User: What is the target, and where does the binder sit on it?

Reply: It is a PP2C family protein-serine/threonine phosphatase from Streptomyces bacillaris, possibly just one domain of it. The binder, a nanobody, covers the target's N-terminal loop and an adjoining sheet that carries several arginines. All structures and binding outcomes here are computed predictions, not measurements.

User: These are the sequences, numbered sequentially rather than by an antibody scheme.

Target: LAYDSGPTANPATTLSRLDRIVQALDGPSMITVVHAVIRRQAPRLWRVTLSNAGHPPPLLIPHDAPPRYLHDLTAPDPPLCVTDAFPRTTFDAVLREGDTLVLYTDGLVETPDTDIGDNLRLLREHTDVLVGRGLPLPTLIRGLLPSVQHRRDDIAVIALQARPEG

Starting nanobody: QVQLQESGGGLVQPGGSLRLSCAASGRIPSIQAMSWFRQAPGKEREFVAVALKVEGEKFYADSVQGRFTVSRDDAKNTVYLQMNSLKPEDTAVYYCAIEVRDDSGYFYDYWGQGTQVTVSS

Folding the sequences together gives this model.
Amino acid sequence: LAYDSGPTANPATTLSRLDRIVQALDGPSMITVVHAVIRRQAPRLWRVTLSNAGHPPPLLIPHDAPPRYLHDLTAPDPPLCVTDAFPRTTFDAVLREGDTLVLYTDGLVETPDTDIGDNLRLLREHTDVLVGRGLPLPTLIRGLLPSVQHRRDDIAVIALQARPEG
Amino acid sequence: QVQLQESGGGLVQPGGSLRLSCAASGRIPSIQAMSWFRQAPGKEREFVAVALKVEGEKFYADSVQGRFTVSRDDAKNTVYLQMNSLKPEDTAVYYCAIEVRDDSGYFYDYWGQGTQVTVSS
């Protein structure tokens, strides 16, 4: 509120524009992306608006509650370059001081011959165990990754934690 | 274009109560957040309270928690700030602010002109 008096495009509009641009450039046949806009609502309160084109659901780790997914598995929009003029949607969430939002690529939760729903449940439960240990965020994120011997090189994880200065 | 009109300020004795109102008028897009801020003479503007559209969340500055209540009437596009147990340090100009999302999906912020609240014997 107090930081920017100009307009900010919401993430669904941005992804719709990007989809049009990439299709016009003869880009790849499918692109998955999450775009999030984070707006400070109060000194220790942020609102996240995100649009999810084909990624698994982002994982929210509240500072005072068990981890949860921001949306169910069926809610994301299709990837870019899959359909023409898809009306893109957004999801809103509140981040309080100490909350963490984890974004990741499907390589973390997709394996051949396994149910992605089961893998999402296991990821959430494993995250809950790691949070219970009180690990620093970088160590927690490393604990979510499979071992080097079992890891595909296309796994990416980004974590955002709401913190006051101090 | 959204216009904000604040009302309900005034002079009150310590321990008293006031209710601030802020009505939005004009062509009003979807309101995502309705907030109150305040600025005392010589101080930076500070957050007081917010009522979010998302899940109906409400959040308060520590200094007013338990004494102030924010609420919104979506049918009237109006946000209220009920201020109870007022203290001299609550003396400030109180500003209403809203965040809207227009039909094209852009977020915009609008601010009111402010209303004076004075808490004095």

What does the substitution Y108V do?

Reply: The binder's Y108, in CDR3, rests against P7 in the target's N-terminal loop. With valine there, the design ranks better than the start and becomes the reference, the best design so far. V108 only grazes P7, while in CDR2 the binder's E57 gains contact with the target's V94, and F59 with R44. The smaller residue may let the nanobody settle differently.

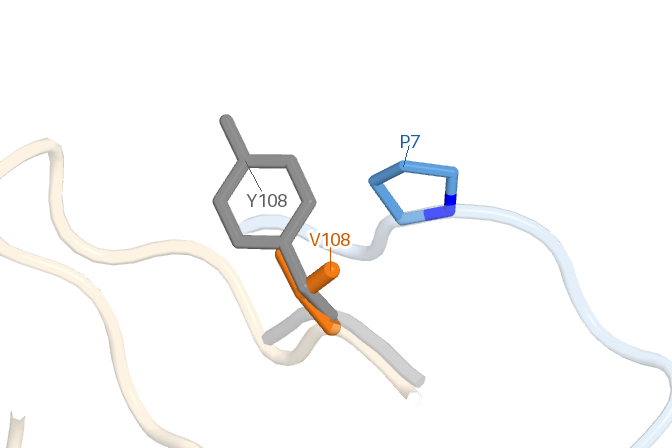
Y108V beside the target's P7, with the old side chain gray, the new one orange and target residues blue. The close-ups each come from a single predicted structure, whose polar contacts are dashed; the text follows the consensus of the predictions, so the two can differ.

User: What about Y106I, on that new reference?

Reply: Y106, also in CDR3, lies along the target's P7, T8 and A9. Predicted affinity decreases, so tyrosine stays. Isoleucine reaches P7 and A9 but not T8, and the target's N10 loses a hydrogen bond from the binder's G105 and its contact with F107. A flat ring probably covers this loop better than a branched chain.

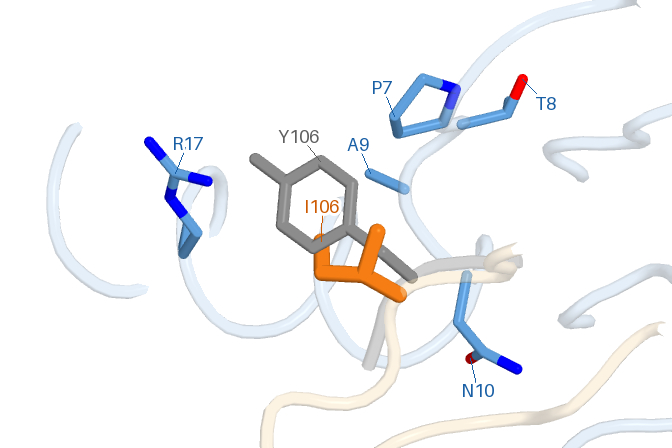
Y106I with the target's P7, T8, A9, N10 and R17.

User: How does E57V fare?

Reply: The binder's E57 touches the target's V94 and forms a salt bridge with R96. The variant scores above the reference and replaces it. Valine keeps the V94 contact and gives up the bridge, while the binder's D109 comes near the like-charged target residue D4. Neither change explains the gain, but exposed salt bridges often contribute little, and a nonpolar neighbor may suit V94 better.

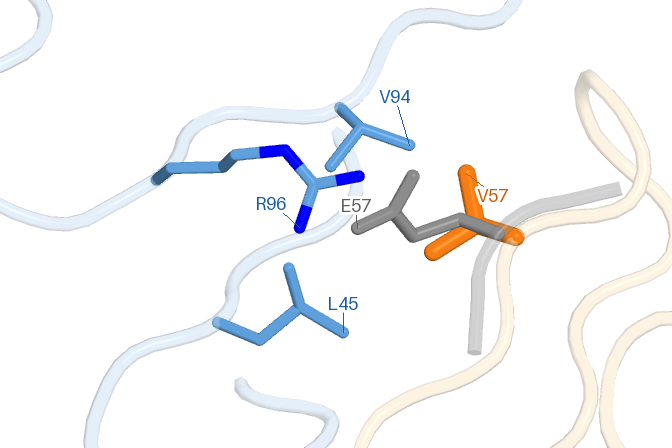
E57V with the target's L45, V94 and R96.

User: With V108 and V57 in place, what happens with Y106L?

Reply: This again replaces the ring lying along the target's P7, T8 and A9. It ranks worse and is dropped. Leucine touches only A9, and G105 loses a hydrogen bond to the target's N10, although the binder's D109 picks up contact with L1. Hydrophobicity alone seems a poor substitute for tyrosine's broad face.

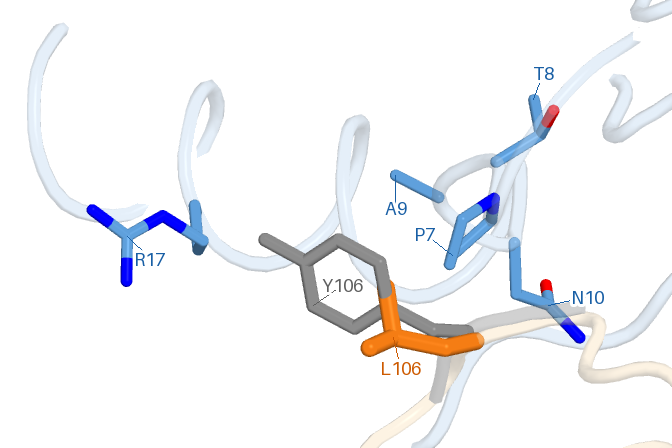
Y106L with the target's P7, T8, A9, N10 and R17.

User: And A33S?

Reply: A33, in CDR1, brushes the target's Q41. Predicted affinity is essentially unchanged, and the reference keeps alanine. Serine does form a hydrogen bond with Q41, but that may only repay the cost of taking both polar groups away from water.

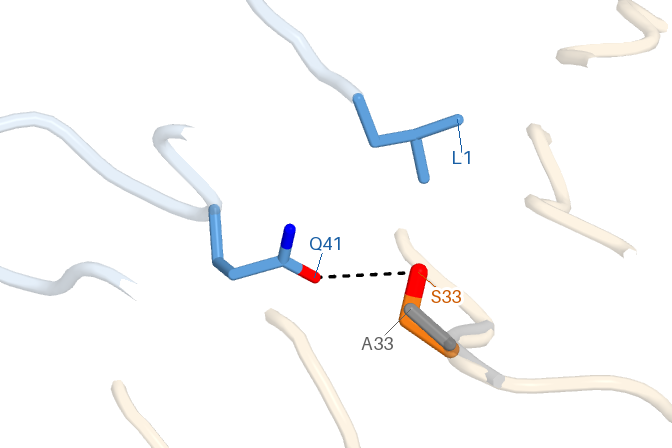
A33S with the target's L1 and Q41.

User: What does F107N do?

Reply: F107, in CDR3, pairs its backbone with that of the target's T8 and sets its ring against N10, R39 and T49. The variant scores below the reference and is set aside. Asparagine preserves the backbone bond but loses the ring's contacts, and a new contact between the binder's V108 and the target's P7 does not compensate. A small polar side chain likely leaves the space between loop and sheet underfilled.

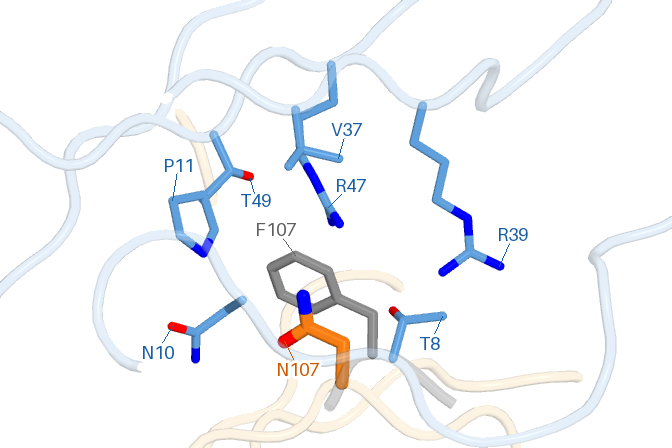
F107N with target residues including T8, N10, R39 and T49.

User: How about V50I?

Reply: V50, in CDR2, sits just within reach of the target's Q41, A42 and L45. The design ranks about the same, so valine remains. Isoleucine presses more closely against Q41, but an extra methyl group beside a polar residue apparently adds little.

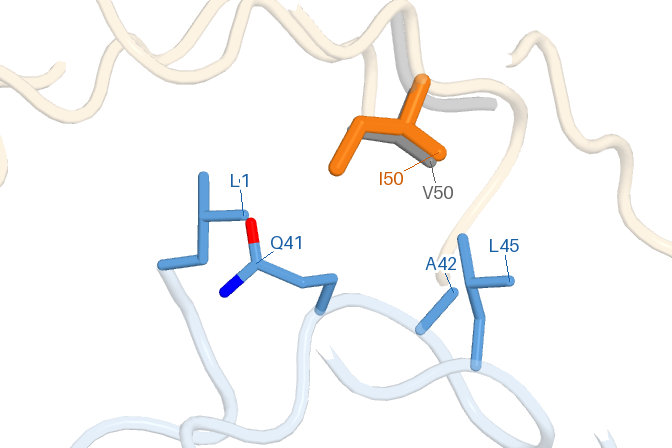
V50I with the target's L1, Q41, A42 and L45.

User: What comes of G105R?

Reply: G105, in CDR3, hydrogen-bonds through its backbone to the target's N10. Predicted affinity decreases, and glycine is retained. Arginine keeps the backbone-to-backbone pairing, loses the other bond to N10 and leans on the target's T13. Elsewhere, the binder's V57 gains contact with L45, F107 with P11, and D109 a hydrogen bond to the backbone of L1. These additions do not account for the result; perhaps the loop needs glycine's flexibility, or positive charge is unwelcome on this arginine-rich face.

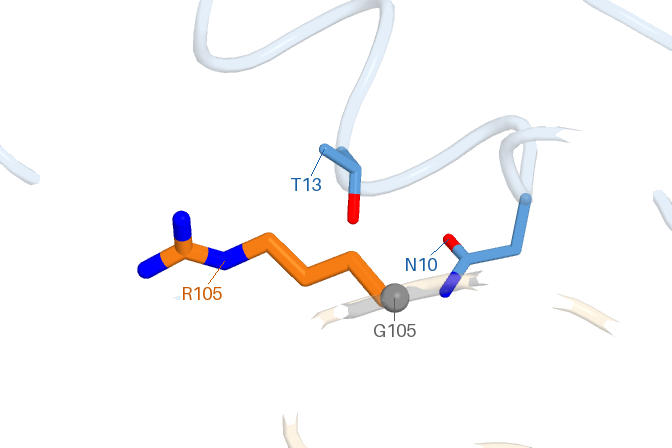
G105R with the target's N10 and T13.

User: What about E99D?

Reply: E99, in CDR3, lies against the target's R39, forms salt bridges with R39 and R47, and hydrogen-bonds to Q41. The variant ranks far worse and is discarded. The nanobody adopts a different pose, in which D99 hydrogen-bonds to the target's S29 and touches M30. Aspartate has the same charge but is one carbon shorter, so it probably cannot reach the original partners together.

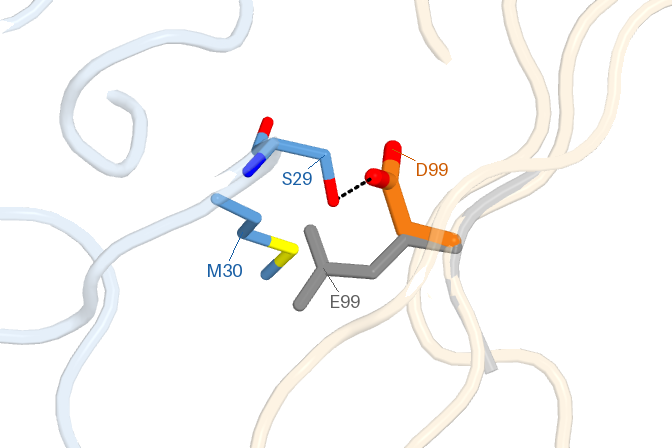
E99D with the target's S29 and M30, the old binder laid onto the new pose.

User: And E99N?

Reply: This replaces the same glutamate, the partner of the target's R39, R47 and Q41. It scores far below the reference, so E99 stays. The nanobody cannot be placed reliably, which leaves no new contacts to interpret. Asparagine is both shorter and neutral; taken with aspartate, it suggests that reach matters, though the role of charge is not isolated.

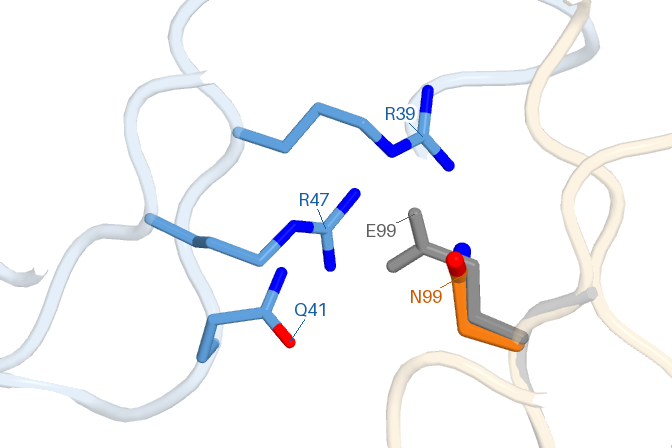
E99N laid onto the earlier design's pose, with the target's R39, Q41 and R47.

User: What happens with F107V?

Reply: F107 holds the target's T8 by its backbone, and N10, R39 and T49 with its ring. Predicted affinity decreases sharply, and phenylalanine is kept. Valine touches only R39, and both the T8 pairing and one of G105's bonds to N10 disappear. The binder's R101 gains a salt bridge with the target's D92 but nears the like-charged R47, while D109 moves away from D4. As with asparagine, lost bulk is the likely problem, and losing the backbone pairing too may explain the larger drop.

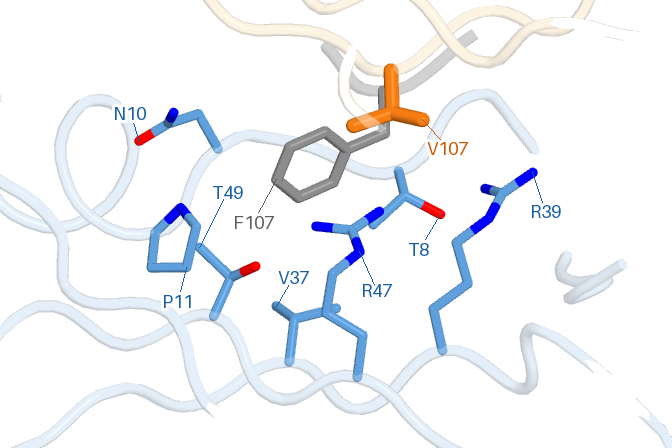
F107V with target residues including T8, N10, R39 and T49.

User: How does S104T do?

Reply: In the reference, S104 of CDR3 only skims the target's helical residues T13 and R17. The variant scores level with it and is not adopted. Threonine makes the same faint contacts, so its added methyl probably finds nothing to fill.

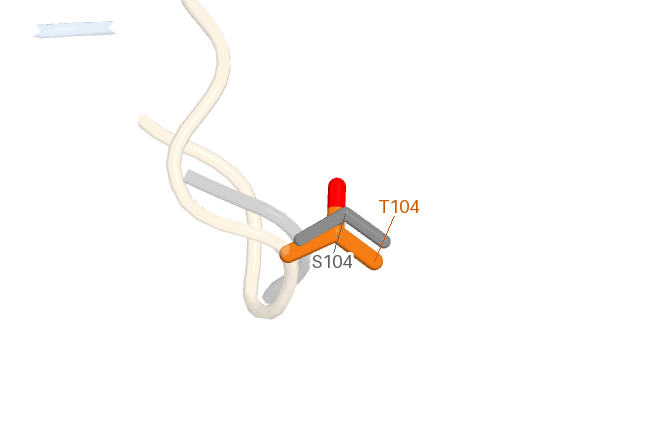
S104T, with no target residue close enough to be drawn.

User: What about F59Y?

Reply: The binder's F59 lies against the target's A42, R44 and L45. Predicted affinity holds about steady, and the reference is unchanged. Tyrosine touches the same residues, which suggests that the ring does the work and the hydroxyl is merely tolerated.

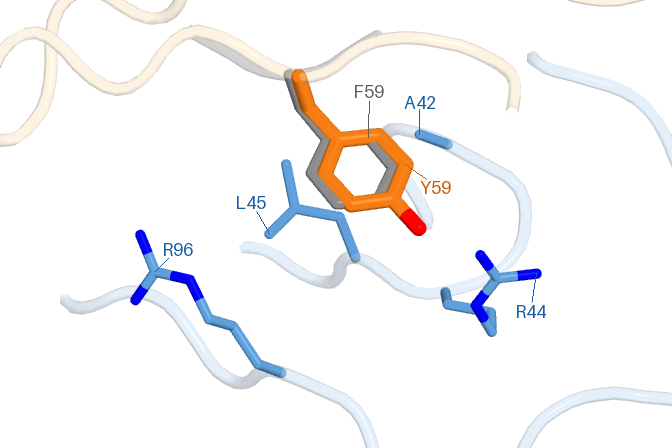
F59Y with the target's A42, R44, L45 and R96.

User: And Y106N?

Reply: Here asparagine replaces the tyrosine that covers the target's P7, T8 and A9. The design ranks worse, so Y106 remains. N106 makes only glancing contact with P7 through N10, the binder's F107 loses touch with N10, and D109 shifts away from the target's D4. Polar and aliphatic replacements alike fall short, pointing to the ring's size and shape, though tyrosine's hydroxyl may also contribute.

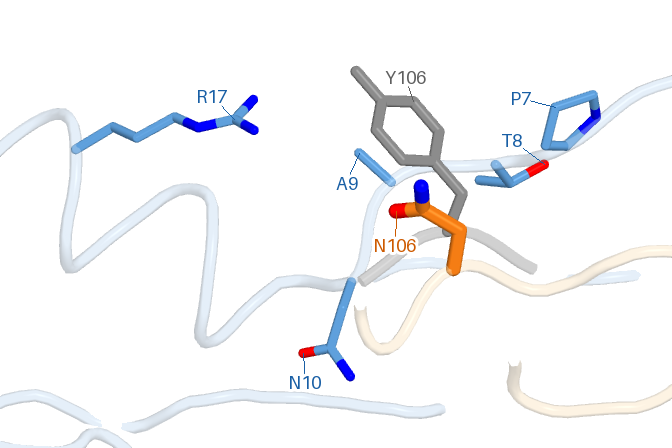
Y106N with the target's P7, T8, A9, N10 and R17.

User: What does R101E do?

Reply: R101, in CDR3, hydrogen-bonds to the target's T90. Predicted affinity increases, and this variant becomes the reference. Glutamate instead lies against the target's N10 and hydrogen-bonds to it, while the binder's G105 gives up one of its own bonds to N10. The new contact may help, as may reversing a positive charge near the target's arginines, but the trial cannot separate the two.

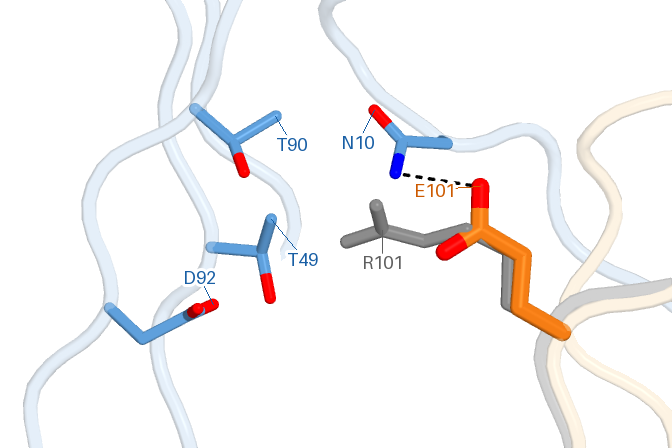
R101E with the target's N10, T49, T90 and D92.

User: Which design is best overall?

Reply: The one carrying E57V+R101E+Y108V. It ranks far better than the start, and its interface is predicted with confidence.

Final nanobody: QVQLQESGGGLVQPGGSLRLSCAASGRIPSIQAMSWFRQAPGKEREFVAVALKVEGVKFYADSVQGRFTVSRDDAKNTVYLQMNSLKPEDTAVYYCAIEVEDDSGYFVDYWGQGTQVTVSS

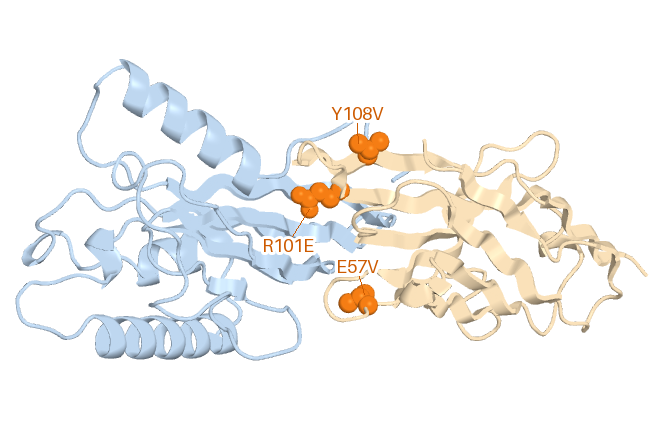
The final complex, with the target pale blue, the binder pale orange and side chains that differ from the start as orange spheres.

User: So what does this target want from a binder?

Reply: The predictions favor an interface built around CDR3. Glutamate at binder position 99 reaches the target's R39, R47 and Q41. Phenylalanine at 107 fills the space by N10, R39 and T49 while pairing its backbone with T8. Tyrosine at 106 covers P7 through A9 and, in the final model, hydrogen-bonds to R17. Beside the target's N10, glycine is preferred to arginine at 105, and glutamate to arginine at 101.

Around that core, the predictions favor valine at 108 and at 57, the latter against the target's V94, while either phenylalanine or tyrosine serves at 59. Small additions at 33, 50 and 104 make little difference. They argue against shortening E99, removing the rings at 106 or 107, and assuming that an extra hydrogen bond or salt bridge must raise predicted affinity.